# An antibody Fv against a UPF0102 protein

The binder covers a helix, the loop after it and the start of a strand, a surface where arginines and aspartates surround small alanines. The target is the UPF0102 protein HMPREF0043_01988 from Actinomycetaceae.

Target sequence: MSFTVPALSVDAGARELGEWGEEVAARLLTAHGYAVLARNWRCRHGELDIVASAPAASTVVGVEVKTRRKGGRVGAIEAVSPEKAARLRRLLAAWADEHDARCDRLRVDLLAITVDDAGECLVEHVEGLS

Starting Fv: VH: QVQLTESGPGLVAPSQSLSITCTVSGFSLSKRSMHWVRQPPGKGLEWLVVIWKDGGSTYNSALKSRLSISKDNSKSQVFLKMNSLQTDDTAMYYCARSRLMQYWGQGTTLTVSS VL: DIELTQSPATLSVTPGDSVSLSCRASQSIYFLIHWYQQKSHESPRLLIKYESELESGIPSRFSGSGSGTDFTLSINSVETEDFGMYFCQQYYDLPYTFGGGTKLEIK

Predicted complex (target, then binder):
């Protein structure tokens, strides 16, 4: 498969890094046959980074995107806490109800992205947070 | 104001077919999914089928071979057909709106008896 | 299909009592459970969605808790209008399934 990783300035701050990571996640999901249904969706209970439909599964997925630079002061991407996963799952249910989404199942995933100074990135996709 | 009203034949003989209608008002069927749920006398609720906004449907697999659902958006009606009725299909039949199923009709009773 | 088991089948109480109704799922459904009330000769009424969120217009004496496979509907200080049937429903996966119900009746 192929997709183009967007450019990222070596001096990009946290906000730009986060925006870059979300774009990478959206492109990666699309390349893997997901259909992106929403980005940066907000309601009174919080926000979801990406909502997508999984290929051939009748599953709608809420995706949390976490992005970091390799070799930063915080070395590893933090796991999503049980409390955060529960909140994301409630947000996804709210999205699905508001849009009356066609699906059999709702799922929450993590996409963890680590990028180095050369622009090479490692993406870890954790399907189904508990 | 959202309203759902079921209508059907009331009494049918075994082996016959059921056709019941859910007539809606206060919203468009092109914008909301509709569900059918039944409740045998004195018993719990059994989800049967959904018709999605786009007209596609998902059936309870236990009943899939006997059920069909359709709708007419212009008449604001959803239709449930069930074939090969047996006495244990006797129940109150409800339609409900959307994935959340917060709006329910009053139900229509079906009795399957010879 | 995901099975939901409600207990007890019947609760006999006096108005003013506080009660808890149990629902157990055959597999994890996380927080994706709804609770309905059904009074005699009426259609079901949504009380609680997403395990603990009260539906609009539902009195605060109703609350939900639990996660995973074990869920509880609580009624603090039962009022006479609360008598009837209570059903849990899983919202995790199609086909949606309901518990067998708990009857709340006057002692």
């Amino acid at each position: 498969m192929s997709f183009t990783v967007p450019a990222l300035s070596v001096d990009a701050g946290a906000r730009e890094l986060g925006e870059w990571g979300e774009e990478v996640a959206a492109r990666l999901l699309t390349a893997h046959g997901y259909a992106v249904l929403a980005r940066n969706w907000r309601c009174r209970h919080g926000e979801l980074d990406i909502v997508a439909s999984a290929p051939a599964a009748s599953t709608v997925v809420g995706v949390e995107v976490k992005t970091r630079r390799k070799g930063g002061r915080v070395g590893a991407i933090e796991a999503v806490s049980p409390e955060k996963a529960a909140r994301l799952r409630r947000l996804l249910a709210a999205w699905a109800d508001e849009h009356d989404a066609r699906c059999d199942r709702l799922r929450v995933d993590l996409l963890a992205i680590t990028v180095d100074d050369a622009g090479e990135c490692l993406v870890e996709h954790v399907e189904g947070l508990s | 104001q959202v309203q759902l009203t079921e209508s059907g034949p009331g009494l049918v003989a075994p082996s016959q077919s059921l056709s019941i209608t859910c007539t809606v008002s206060g919203f468009s069927l092109s914008k909301r999914s509709m569900h059918w749920v039944r409740q045998p006398p004195g018993k719990g609720l059994e989800w049967l089928v959904v018709i999605w906004k786009d007209g596609g449907s998902t059936y309870n697999s236990a009943l899939k071979s006997r059920l069909s659902i359709s709708k007419d958006n212009s008449k604001s009606q959803v239709f449930l057909k069930m074939n090969s009725l047996q006495t244990d299909d006797t129940a109150m039949y409800y339609c409900a709106r959307s994935r959340l199923m917060q709006y329910w009709g009053q139900g229509t009773t079906l009795t399957v008896s010879s | 299909d995901i099975e939901l088991t409600q207990s007890p089948a019947t609760l006999s109480v006096t108005p003013g009592d506080s009660v808890s109704l149990s629902c157990r799922a055959s597999q994890s459904i996380y927080f994706l459970i709804h609770w309905y009330q059904q009074k005699s000769h009426e259609s079901p009424r949504l009380l609680i969605k997403y395990e603990s969120e009260l539906e609009s217009g539902i009195p605060s004496r109703f609350s939900g808790s639990g996660s995973g496979t074990d869920f509880t509907l609580s009624i603090n200080s039962v009022e006479t209008e609360d008598f009837g049937m209570y059903f849990c429903q899983q919202y995790y996966d199609l086909p949606y399934t309901f518990g067998g119900g708990t009857k709340l009746e006057i002692k």

All structures here are predicted, and every effect comes from a computed assessment of the interface, not from measurement. Binder residues are marked VH or VL and numbered sequentially along each chain; unmarked residues are the target's. Each step modifies the parent, the best design so far.

## Step 1: VH Thr58 to Ser, VL Tyr30 to Phe

What comes of trimming a methyl and a hydroxyl? The design ranks lower. VH Ser58 gains a hydrogen bond to Asp104, but VL Phe30 keeps only Arg89, losing Ser130, and the salt bridge from VL Asp93 to Arg105 breaks. Neither substitution can be blamed alone.

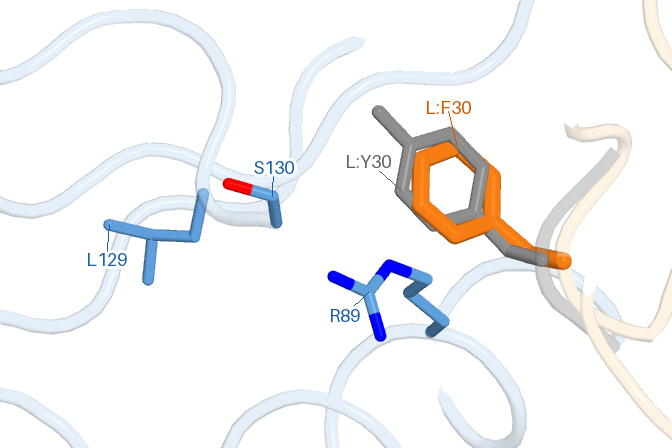
VL Tyr30 to Phe near Arg89 and Ser130, with the old side chain gray, the new one orange and target residues blue. Only one of the repeated predictions is pictured each time, with dashes for its possible hydrogen bonds; the text follows the consensus of the predictions, so the two can differ.

## Step 2: VH Arg99 to Ile, VL Tyr92 to Leu, VL Leu94 to Met

How do these hydrophobic replacements fare? They give a poorer predicted binder. In CDR-H3, VH Arg99 forms a salt bridge with Asp97 and hydrogen bonds to the backbone of Ala101 and Cys103, which isoleucine's side chain cannot make. VL Leu92 gains a backbone bond to Leu106, and VL Met94 preserves the one to Asp104.

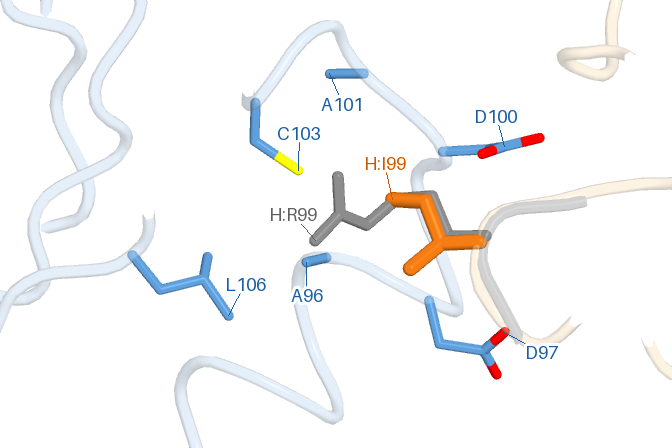
VH Arg99 to Ile beside Ala96, Asp97 and Cys103.

## Step 3: VL Leu94 to Gln

Does a polar residue suit this CDR-L3 position? The variant ranks lower. Glutamine still lies against Asp104, but their backbone hydrogen bond is gone, suggesting that the side chain influences how the main chains align.

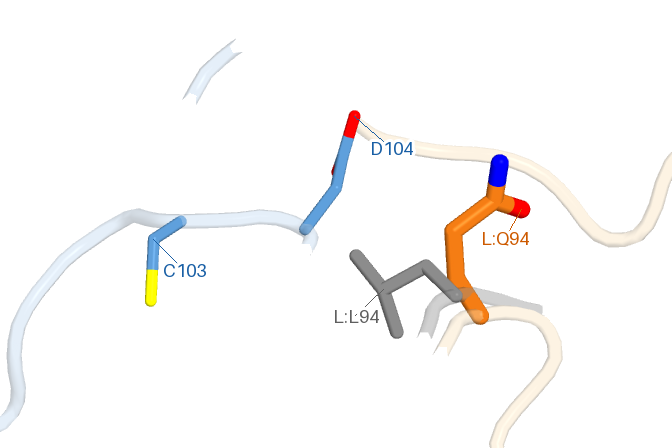
VL Leu94 to Gln with Cys103 and Asp104.

## Step 4: VL Tyr92 to Leu

What does this substitution do alone? The ranking is essentially unchanged, and the parent stays. Tyrosine rests against Arg105, whereas leucine only grazes it and its neighbors. With hydrogen bonds gained and a salt bridge lost in VH, the ring appears dispensable.

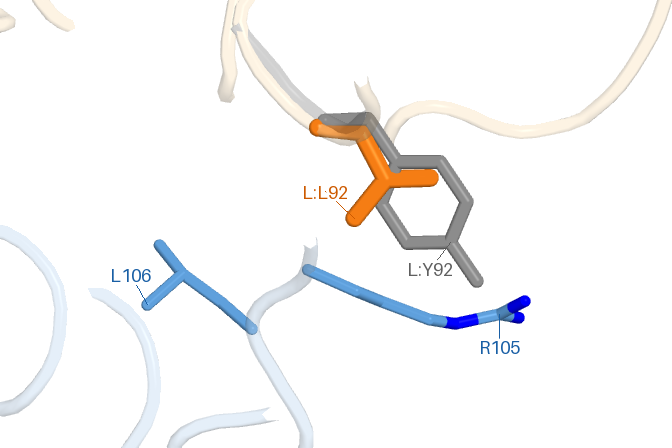
VL Tyr92 to Leu near Arg105 and Leu106.

## Step 5: VL Tyr91 to Phe

Does this hydroxyl matter? Removing it yields a poorer predicted binder. Tyrosine donates a hydrogen bond to Asp97, while phenylalanine has no lasting hold on the target. VH Arg99 also loses contacts, so the hydroxyl may steady the surrounding interface.

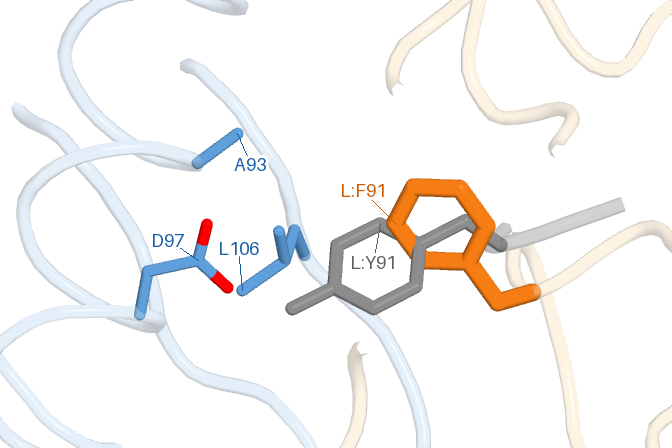
VL Tyr91 to Phe with Ala93, Asp97 and Leu106.

## Step 6: VH Arg99 to Val, VL Tyr30 to Thr

Can short, branched residues serve here? The design ranks far lower. The originals engage the Asp100 loop and, from CDR-L1, Arg89 and Ser130. Shortening both may remove too much support, but the modelled pose is too uncertain to assign new contacts.

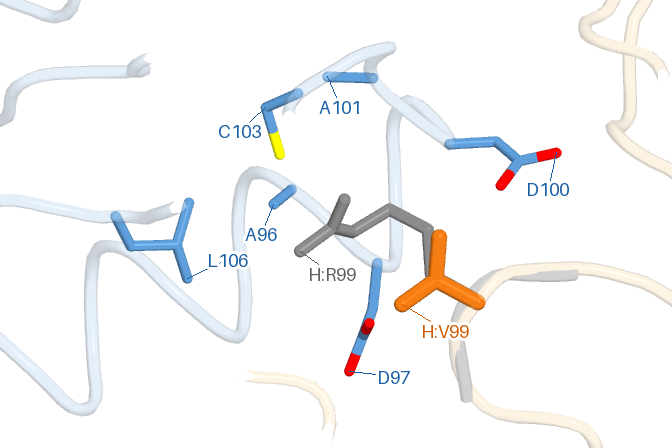
VH Arg99 to Val with Ala96, Asp97 and Asp100.

## Step 7: VH Lys53 to Thr, VL Tyr30 to Phe, VL Phe31 to Gly

What follows from reducing all three side chains? Predicted binding is about level, and the parent is retained. VH Thr53 gives up the bond to the His99 backbone and VL Gly31 leaves Arg90, while VL Phe30 keeps Arg89 and Ser130. A new bond from VH Ser98 to Asp100 may compensate.

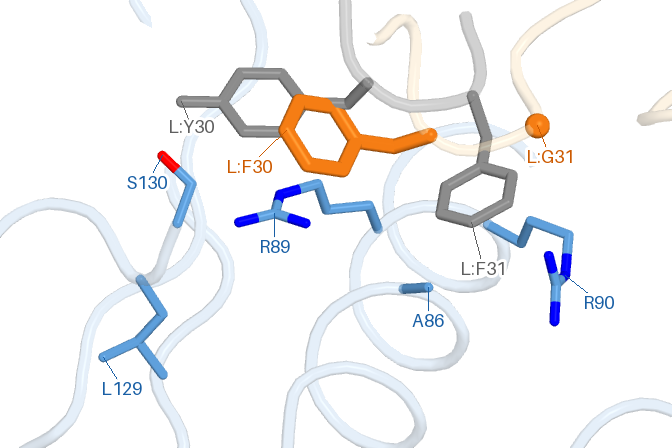
VL Tyr30 to Phe and VL Phe31 to Gly near Arg89, Arg90 and Ser130.

## Step 8: VH Arg99 to Leu, VL Tyr50 to Ser, VL Leu94 to Ala

How does the interface take these smaller residues? This combination ranks lower. VH Leu99 merely brushes Ala96 and Asp100, and VL Ser50 trades contacts with Ala93 and Asp97 for a backbone bond to Arg90. VL Ala94 retains its contacts, so losing two partners of Asp97 is a plausible cause.

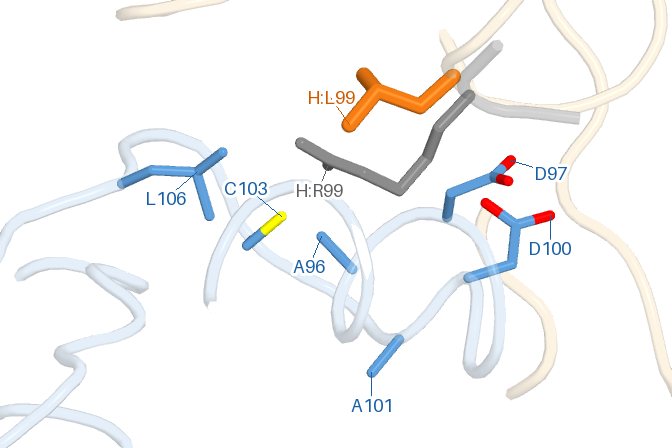
VH Arg99 to Leu beside Ala96, Asp97 and Asp100.

## Step 9: VH Arg99 to Ile, VL Leu32 to Tyr, VL Asp93 to Glu

What if VH shrinks while VL grows? The result is a better predicted binder and becomes the parent. VL Leu32 scarcely reaches Ala93, but tyrosine lies against Arg89, Ala93 and Leu106 and bonds to the Arg89 backbone. VL Glu93 keeps the Arg105 salt bridge. VH Ile99 exchanges arginine's polar network for packing against Ala96 and Asp97, and VH Ser98 bonds to Asp100. The new ring may drive the gain, though it is never tested alone.

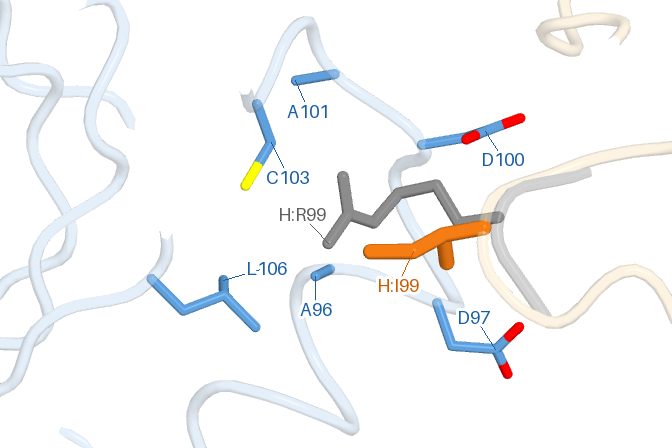
VH Arg99 to Ile with Ala96, Asp97 and Asp100.

## Step 10: VH Ser98 to Asn, VL Glu53 to Val, VL Tyr96 to Phe

Are these polar groups replaceable? The variant falls below its parent in rank. VH Asn98 loses the bond to Asp100, uncharged VL Val53 cannot keep the salt bridge to Arg44, and VL Phe96 drops a faint contact with Cys103. Any of these may contribute.

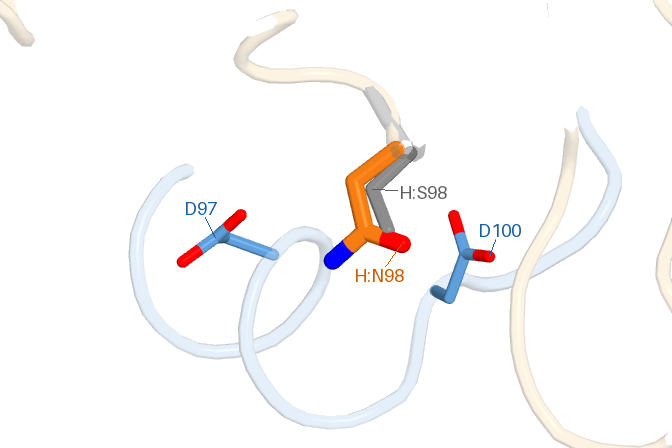
VH Ser98 to Asn near Asp97 and Asp100.

## Step 11: VH Ser98 to Ala

What is the serine hydroxyl worth? Without it, the Fv is a poorer predicted binder. Alanine stays near Asp100 but cannot donate the hydrogen bond. Together with the asparagine variant, this suggests that the carboxylate favors a short, well-placed donor.

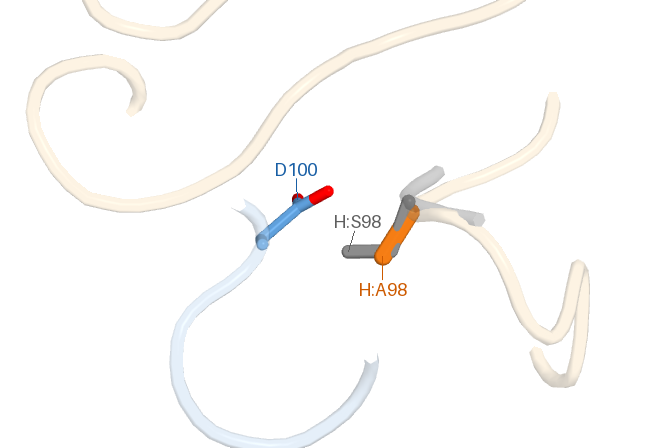
VH Ser98 to Ala beside Asp100.

## Step 12: VH Lys53 to Arg, VL Tyr92 to Leu

How does this pair perform? It ranks higher, and both substitutions are kept. In CDR-H2, arginine maintains lysine's contacts with His99 and Asp100. VL Leu92 retains the backbone bond to Leu106 and shifts its packing from Arg105 to that hydrophobic residue. This leucine made no difference in an earlier parent, so the gain could reflect its new surroundings, the arginine, or both.

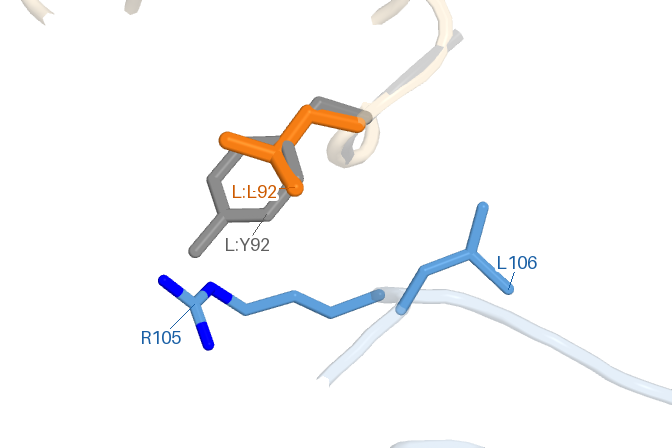
VL Tyr92 to Leu with Arg105 and Leu106.

## Step 13: VL Phe31 to Gly

What happens when only this ring goes? A better predicted binder emerges and takes over as parent. Packing against Ala86 and Arg89 largely disappears, but VL Tyr30 and VL Tyr32 now reach Ser130. The latter bonds to its backbone instead of Arg89's and leaves Ala93. Glycine may give CDR-L1 room to resettle.

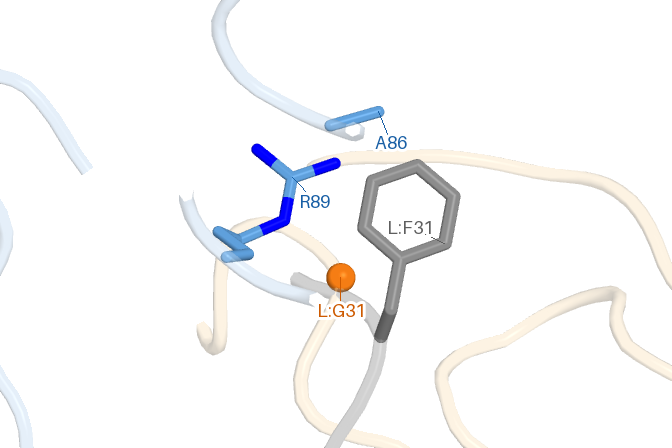
VL Phe31 to Gly near Ala86 and Arg89.

## Step 14: VH Ser33 to Arg, VL Glu53 to Arg

Does added positive charge suit this surface? The design ranks lower. VH Arg33 bonds to the Ala96 backbone but forfeits serine's bonds to Asp100, and VH Ser98 loses its bond too. VL Arg53 abandons Arg44 and His45 and sits against the like-charged Arg90. Both changes plausibly hurt.

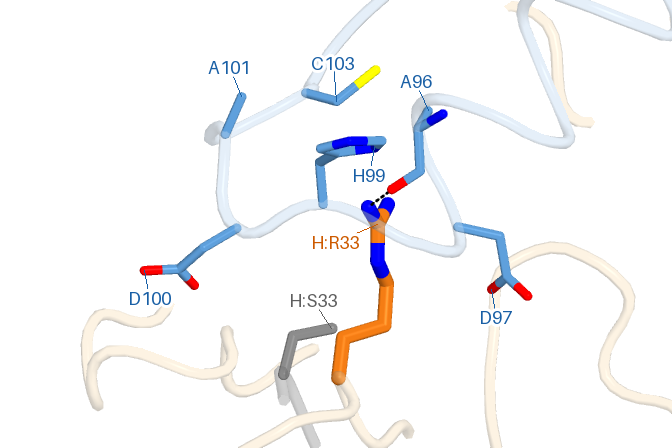
VH Ser33 to Arg with Ala96, His99 and Asp100.

## The resulting design

The best design comes from step 13 and ranks far higher than the start, with a confidently predicted interface. It carries Arg53 and Ile99 in VH, and Gly31, Tyr32, Leu92 and Glu93 in VL.

Final Fv: VH: QVQLTESGPGLVAPSQSLSITCTVSGFSLSKRSMHWVRQPPGKGLEWLVVIWRDGGSTYNSALKSRLSISKDNSKSQVFLKMNSLQTDDTAMYYCARSILMQYWGQGTTLTVSS VL: DIELTQSPATLSVTPGDSVSLSCRASQSIYGYIHWYQQKSHESPRLLIKYESELESGIPSRFSGSGSGTDFTLSINSVETEDFGMYFCQQYLELPYTFGGGTKLEIK

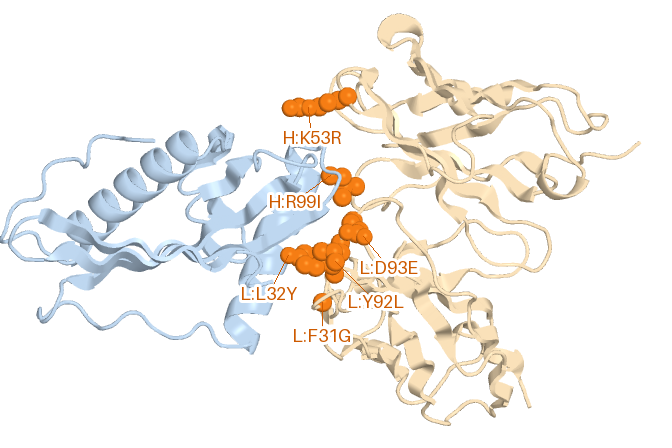
The final complex, with the target pale blue, the binder pale orange and side chains that differ from the start as orange spheres.

## What this target wants

The predictions favor small hydroxyl donors around Asp100, at VH Ser33 and VH Ser98, with VH Trp52 and VH Arg53 covering the same loop. Along the helix and toward Ser130, they favor tyrosines at VL 30, 32, 50 and 91, with glycine at VL 31. Leucines at VL 92 and 94 support backbone pairing with Leu106 and Asp104, while glutamates at VL 51, 53 and 93 meet Arg89, Arg44 and Arg105.

The models argue against removing the hydroxyl of VH Ser98 or VL Tyr91, and against glutamine at VL 94. With less certainty, they disfavor bulk at VH 33 and positive charge at VL 53. Replacing VH Arg99 with a hydrophobic residue ranks higher only as isoleucine accompanied by VL Tyr32 and VL Glu93.